# Reading a nanobody interface, mutation by mutation

The target, a post-transcriptional regulator from Bacillales: MPEHELMQCIEELCNSKAREFRMYGYENVTGEQVWACVSENYRRGWPRLNRLVNDIISLKANRFMNWLMLSVYKDDDDKNEKK

The starting nanobody (VHH): DVQLVESGGGVVQPGGSLRLSCVASGYTSSLSIIGWYRQAPGKEREKVAHILRLGFTVYADSAKGRFTISRDESKNTVYLQMNSLRPEDTAAYYCRASSLLTGRDYWGQGTLVTVSS

Computed backbone of the complex, before any changes:
Amino acid sequence: MPEHELMQCIEELCNSKAREFRMYGYENVTGEQVWACVSENYRRGWPRLNRLVNDIISLKANRFMNWLMLSVYKDDDDKNEKK
Amino acid sequence: DVQLVESGGGVVQPGGSLRLSCVASGYTSSLSIIGWYRQAPGKEREKVAHILRLGFTVYADSAKGRFTISRDESKNTVYLQMNSLRPEDTAAYYCRASSLLTGRDYWGQGTLVTVSS
């Protein structure tokens, strides 16, 4: 089944990218986070497969970490003390 | 052909919970990504969450920490557990399923969620 095998490959690429970032010293990076970062640019529609693969492979650690930090700040902005 | 049927919407008080279900039927083996979108009156439709075929999940910032997307493979069903609901969560909620190989998108007809006191 091509769709199932395709999705296996995509998730494994994301896991591999996460391992690469962990080798650079960025603890607790997961393939799920890599996918979240890459897929953020696909709000209007999913790309062709070759672009998707290239976007995962080419993701740089500094871009990923900037994305992650912005996500943390947004969560903190939602957590106001009401006292 | 793929059909999506949402259920589980309703009226709840702020702080309440609802669980939405999206049952997929037809040629579901072609589906890569299933997710939830919502549209409040007068606003653009926005992503709430999606789940990949093999388990990765993504949430919009407004949903993180409160909503959980999950999949029951045996029932071809995707759930959205919504906790700590707020009036701004009031919207029509739509299931969307997509194939990355074909580029096809499928939408359900929607289920209404109203959060009011």
């Amino acid at each position: 089944m091509p769709e199932h095998e395709l999705m296996q490959c995509i998730e494994e690429l994301c896991n591999s990218k996460a391992r690469e970032f962990r080798m650079y010293g960025y603890e607790n990076v997961t393939g799920e986070q890599v996918w979240a970062c890459v897929s953020e640019n696909y709000r209007r529609g999913w790309p062709r497969l070759n672009r998707l693969v290239n976007d995962i492979i080419s993701l740089k650690a500094n871009r990923f970490m900037n994305w992650l930090m912005l996500s943390v700040y947004k969560d903190d902005d939602d957590k106001n003390e009401k006292k | 052909d793929v059909q999506l049927v949402e259920s589980g919407g309703g009226v709840v008080q702020p702080g309440g919970s609802l669980r939405l279900s999206c049952v997929a039927s037809g040629y579901t083996s072609s589906l890569s990504i299933i997710g939830w979108y919502r549209q409040a009156p007068g606003k653009e439709r926005e992503k709430v969450a999606h789940i990949l075929r093999l388990g990765f999940t993504v949430y919009a910032d407004s949903a993180k920490g409160r909503f959980t997307i999950s999949r029951d493979e045996s029932k071809n069903t995707v759930y959205l557990q919504m906790n700590s609901l707020r009036p701004e969560d009031t919207a029509a909620y739509y299931c969307r399923a997509s194939s990355l190989l074909t580029g096809r998108d499928y939408w359900g007809q929607g289920t209404l969620v109203t959060v009011s006191s």

The site was largely helical. It included one stretch of the target bearing E3, H4, M7, Q8 and E11, another bearing E32, W35 and A36, and a loop containing W46. The binder's CDR2 lay across both stretches, while CDR1 and CDR3 met the target around E3, M7 and W46.

All structures and outcomes here were computed, not measured. Residues are numbered sequentially along each chain, rather than by an antibody scheme.

## 1. L100V

L100V made predicted binding much weaker. In CDR3, the binder's L100 had rested against the target's M7 and W46 while its backbone hydrogen-bonded to E3. The valine candidate could not be placed reliably. Valine is shorter and branches nearer the backbone, so it may have failed to span those two hydrophobic side chains.

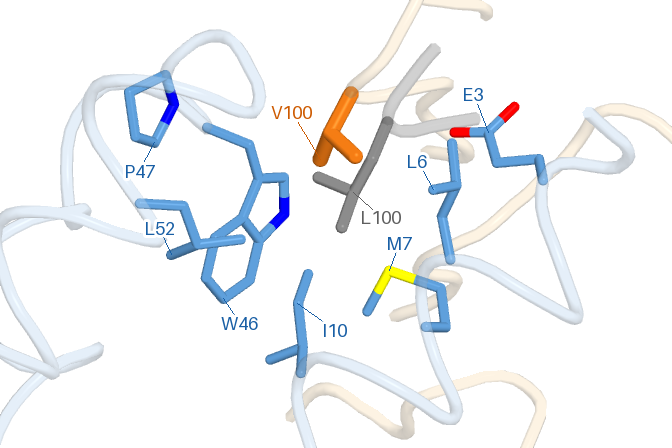
L100V near the target's E3, M7 and W46, with the old side chain gray, the new one orange and target residues blue. Each close-up shows one of several predicted models, with close polar atoms joined by dashes; the text follows the consensus of the predictions, so the two can differ.

## 2. F56S

With F56S, predicted affinity fell sharply. The binder's F56, in CDR2, had covered the target's E11, C14, G31, E32 and W35. Serine offers little of that broad nonpolar surface, which probably explains why no dependable complex emerged.

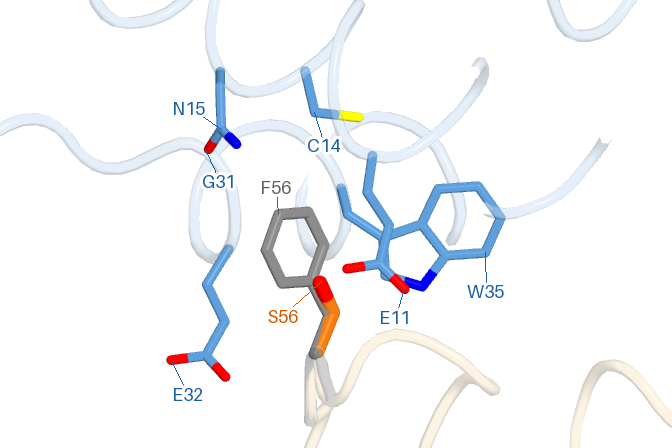
F56S laid onto the earlier design's pose, near the target's E11, C14 and W35.

## 3. F56T

F56T was also predicted to weaken binding greatly, leaving the binding mode uncertain. Threonine has one more methyl group than serine, but apparently neither small polar residue could replace a ring beside the target's W35.

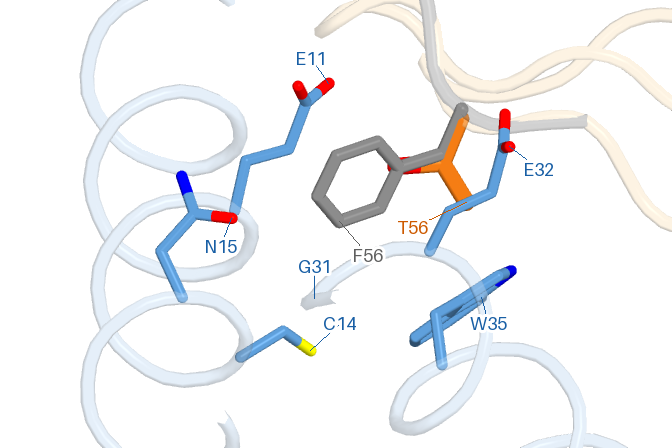
F56T laid onto the earlier design's pose, near the target's E11, E32 and W35.

## 4. S30E/L101I

S30E/L101I left predicted affinity essentially unchanged. The binder's position 30, in CDR1, only grazed the target's E3 with either side chain. In CDR3, isoleucine kept leucine's contacts with the target's E3 and L6, as might be expected of a similar hydrophobic residue. Neither mutation was kept.

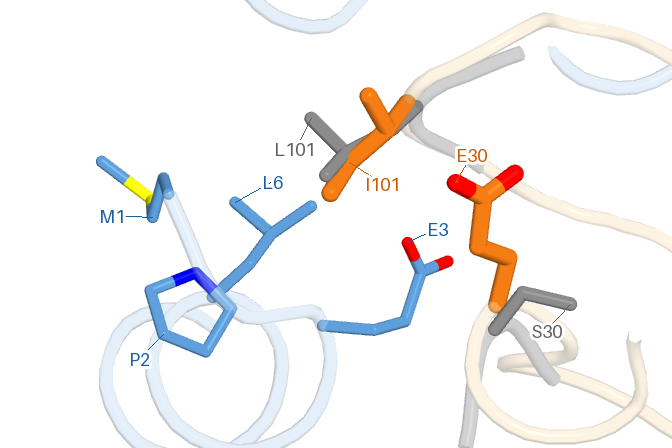
S30E/L101I with the target's P2, E3 and L6.

## 5. V58A

V58A made predicted binding much stronger. Like valine, alanine at this CDR2 position sat against the target's A36. Elsewhere, the binder's framework K47 gained a hydrogen bond to the backbone of the target's Y42, and the binder's H50 settled against the target's W35. The smaller side chain may have allowed closer seating, enough to outweigh a new like-charge approach between the binder's D61 and the target's E40. This candidate became the best design so far.

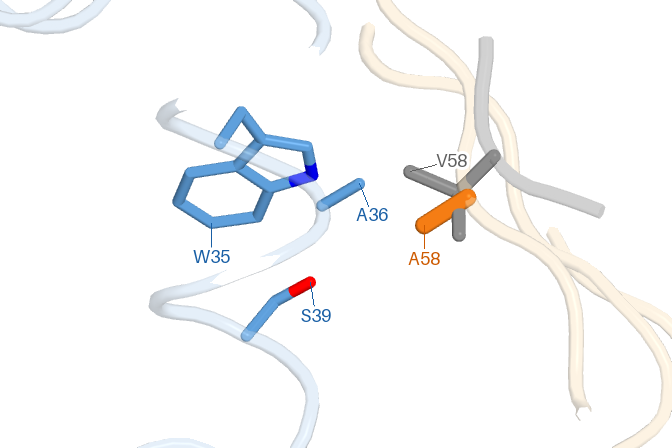
V58A with the target's W35, A36 and S39.

## 6. L52G/G55N

Predicted affinity fell steeply with L52G/G55N, and the complex could not be modelled with confidence. In CDR2, the binder's L52 had lain against the target's M7 and W35, while G55 only brushed E32. Glycine at 52 would remove hydrophobic bulk, and asparagine at 55 could restrict the loop's shape. Their effects could not be separated.

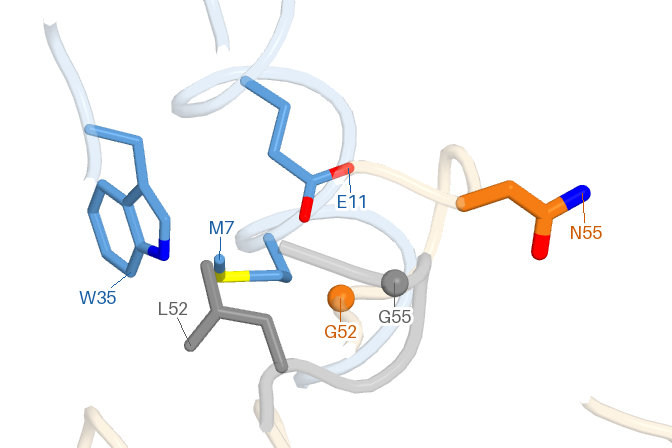
L52G/G55N with the target's M7, E11 and W35.

## 7. L31F

L31F weakened predicted binding. Both side chains at this CDR1 position had only marginal contact with the target's E3. The losses lay elsewhere: the binder's R53 left the target's M7, its L101 left the target's P2, and its R96 lost a hydrogen bond to the backbone of the target's R44. The ring may have acted indirectly, by shifting neighboring loops in this design.

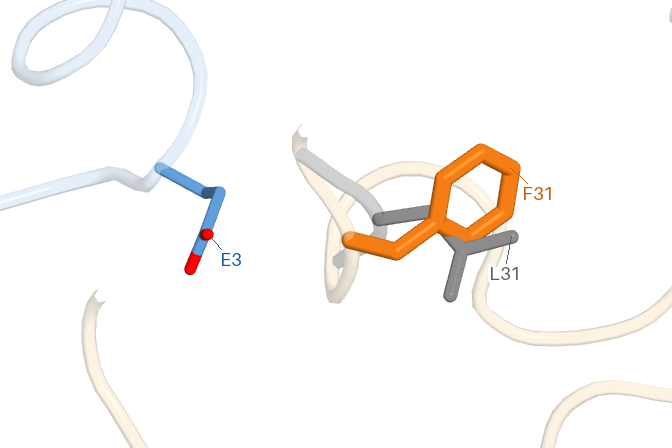
L31F near the target's E3.

## 8. L54W/S98V

Predicted affinity fell with L54W/S98V. In CDR2, leucine had touched the target's H4, M7 and Q8, whereas tryptophan touched M7 and E11. In CDR3, valine lay against the target's W46 but could not make serine's hydrogen bond to it. The binder's K47 and R96 also lost their hydrogen bonds to the target's backbone. Added bulk, lost polarity or both could have been responsible.

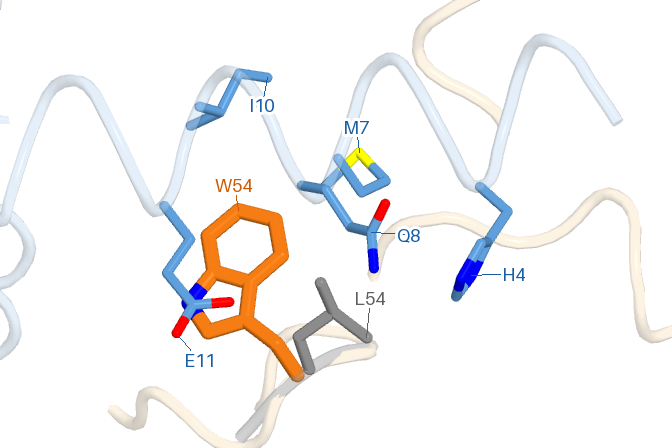
L54W with the target's H4, M7, Q8 and E11.

## 9. S98D

S98D was predicted to strengthen binding. The binder's aspartate preserved the hydrogen bond to the target's W46 and added close packing against it. A carboxylate is a good acceptor for tryptophan's ring NH, which may explain the gain. The best design so far now carried V58A/S98D.

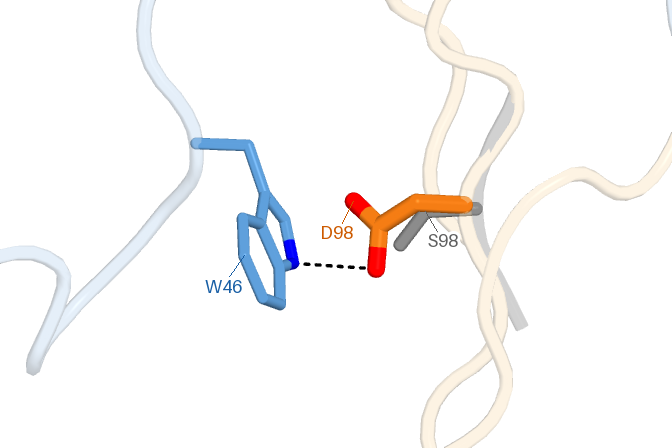
S98D beside the target's W46.

## 10. R53I/L54A

Predicted affinity rose with R53I/L54A. In CDR2, isoleucine kept arginine's contacts with the target's H4 and M7 and added E3. Alanine retained M7 and Q8, exchanging H4 for E11. The backbones of the binder's G55 and F56 now hydrogen-bonded to the target's E11, and the binder's L52 touched it too.

There were losses: the binder's K47, F56 and R86 gave up contacts with the target's W46, C14 and D78, respectively, the last a salt bridge. Smaller side chains may have let CDR2 nestle closer to the helix, though neither mutation can be credited alone. Both joined the best design so far.

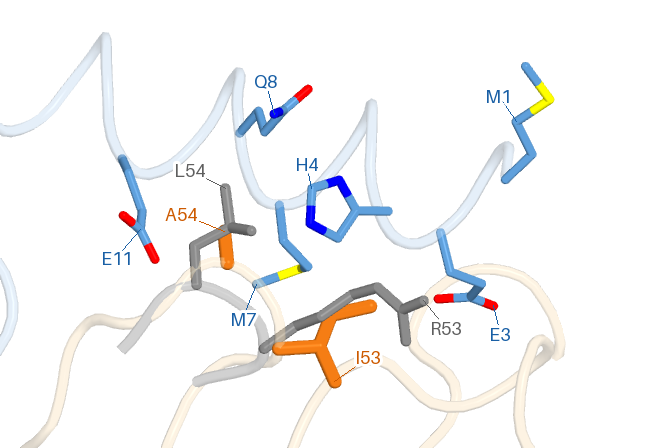
R53I/L54A with the target's E3, H4, M7, Q8 and E11.

## 11. H50F

H50F lowered predicted affinity. The binder's H50, in CDR2, had hydrogen-bonded to the target's W35 and rested against W35 and W46. Phenylalanine kept the packing and reached S39, but could not form the hydrogen bond. The binder's D98 also lost its hydrogen bond to the target's W46, and the binder's L52 left M7.

New hydrogen bonds from the binder's Y37 and K47 to the target's backbone at R44 and G45 did not compensate. This suggests that polar pairing with the tryptophans mattered more than added hydrophobic surface.

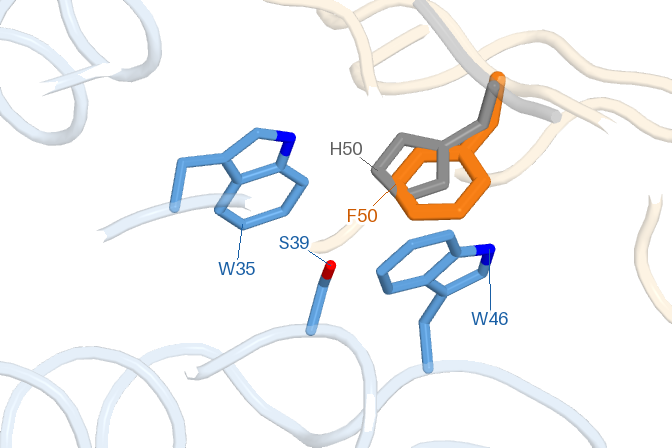
H50F with the target's W35, S39 and W46.

## 12. L52R

Predicted binding was far weaker with L52R, and no trustworthy pose was found. The binder's leucine had fitted among the target's M7, E11 and W35. Although E11 offered an opposite charge, arginine was probably too long and polar for this largely hydrophobic spot.

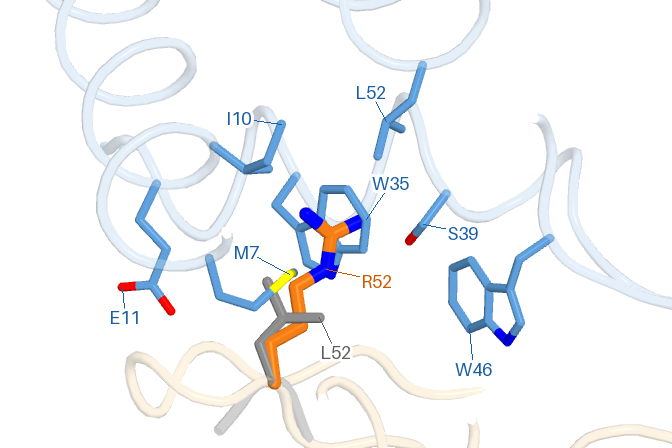
L52R laid onto the earlier design's pose, near the target's M7, E11 and W35.

## 13. S32R/D98E

S32R/D98E caused a large fall in predicted affinity, with no reliable placement of the binder. Its S32, in CDR1, had hydrogen-bonded to the target's E3 and touched M7, while its D98 had paired with W46. Both replacements were longer and might have overshot their partners or crowded the interface, but either alone could have caused the fall.

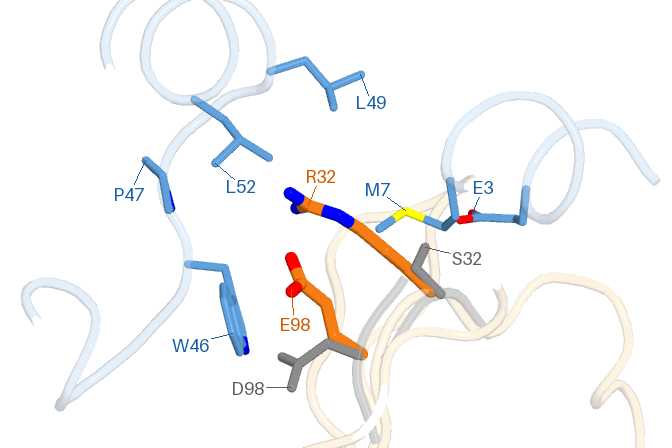
S32R/D98E laid onto the earlier design's pose, near the target's E3, M7 and W46.

## 14. L31F

L31F, now made in the design carrying R53I/L54A/V58A/S98D, left predicted binding about the same and was not kept. The binder's residue 31 again just skimmed the target's E3, but this time no contacts were lost elsewhere. Its effect seemed to depend on the surrounding design.

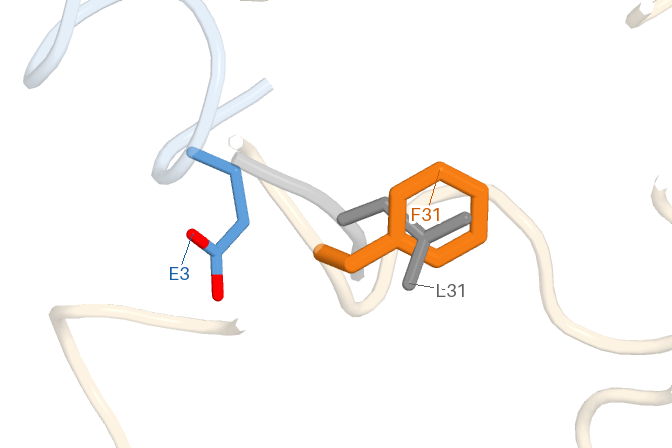
L31F beside the target's E3.

## 15. S99I

S99I was predicted to weaken binding. The binder's S99, in CDR3, had hydrogen-bonded to the target's E3, whereas isoleucine hardly reached it. Removing a hydroxyl partner from that carboxylate probably accounted for the decline.

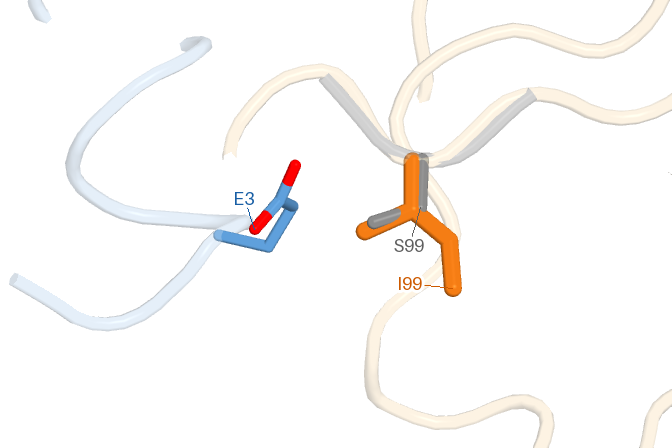
S99I near the target's E3.

## 16. I33F

With I33F, predicted affinity dropped heavily. The binder's I33, in CDR1, had leaned on the target's W46, and the phenylalanine candidate yielded no convincing complex. Aromatic rings can pair well, but there may have been too little room for one here.

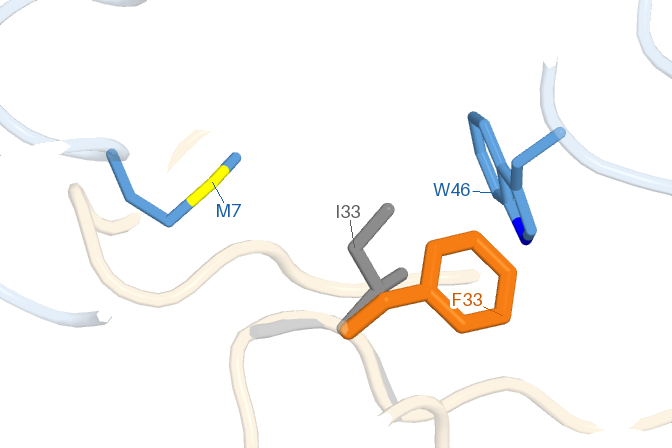
I33F laid onto the earlier design's pose, near the target's M7 and W46.

## 17. S29Y

S29Y made predicted binding much weaker. Serine and tyrosine at this CDR1 position both had only glancing contact with the target's E3. The binder's R96 lost its hydrogen bond to the backbone of the target's R44, but the contacts did not explain so large a fall.

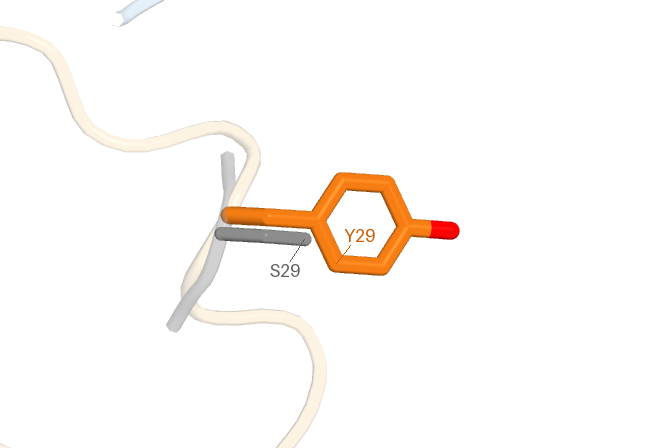
S29Y, with no target residue close enough to be drawn.

## What this target wants from a binder

The best design overall carried R53I/L54A/V58A/S98D. Its interface was modelled with confidence, and its predicted binding was much stronger than the starting nanobody's.

Its sequence: DVQLVESGGGVVQPGGSLRLSCVASGYTSSLSIIGWYRQAPGKEREKVAHILIAGFTAYADSAKGRFTISRDESKNTVYLQMNSLRPEDTAAYYCRADSLLTGRDYWGQGTLVTVSS

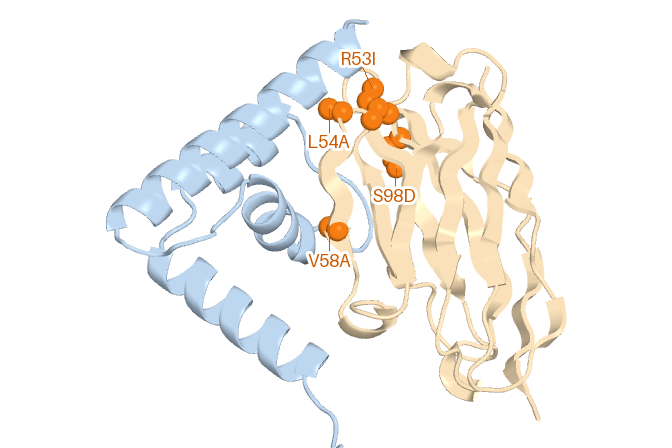
The whole final complex, with the target pale blue, the binder pale orange and side chains that differ from the start shown as orange spheres.

The predictions favored well-fitted hydrophobic side chains around the target's M7, W35 and W46: leucine at binder positions 52 and 100, isoleucine at 33 and phenylalanine at 56. They also favored compact polar partners, with the binder's H50 bonding to the target's W35, D98 to W46, and S99 to E3. The binder's S32 bonded to E3 as well, though it was never changed alone.

Where CDR2 met the helices, the predictions preferred less bulk. That meant alanine at binder position 58, facing the target's A36, and the I53/A54 pair, which came with backbone hydrogen bonds to the target's E11.

They disfavored shrinking the binder's F56 or L100, putting arginine at 52, placing aromatic rings at 29 or 33, and trading the hydrogen bonds of H50 or S99 for nonpolar side chains.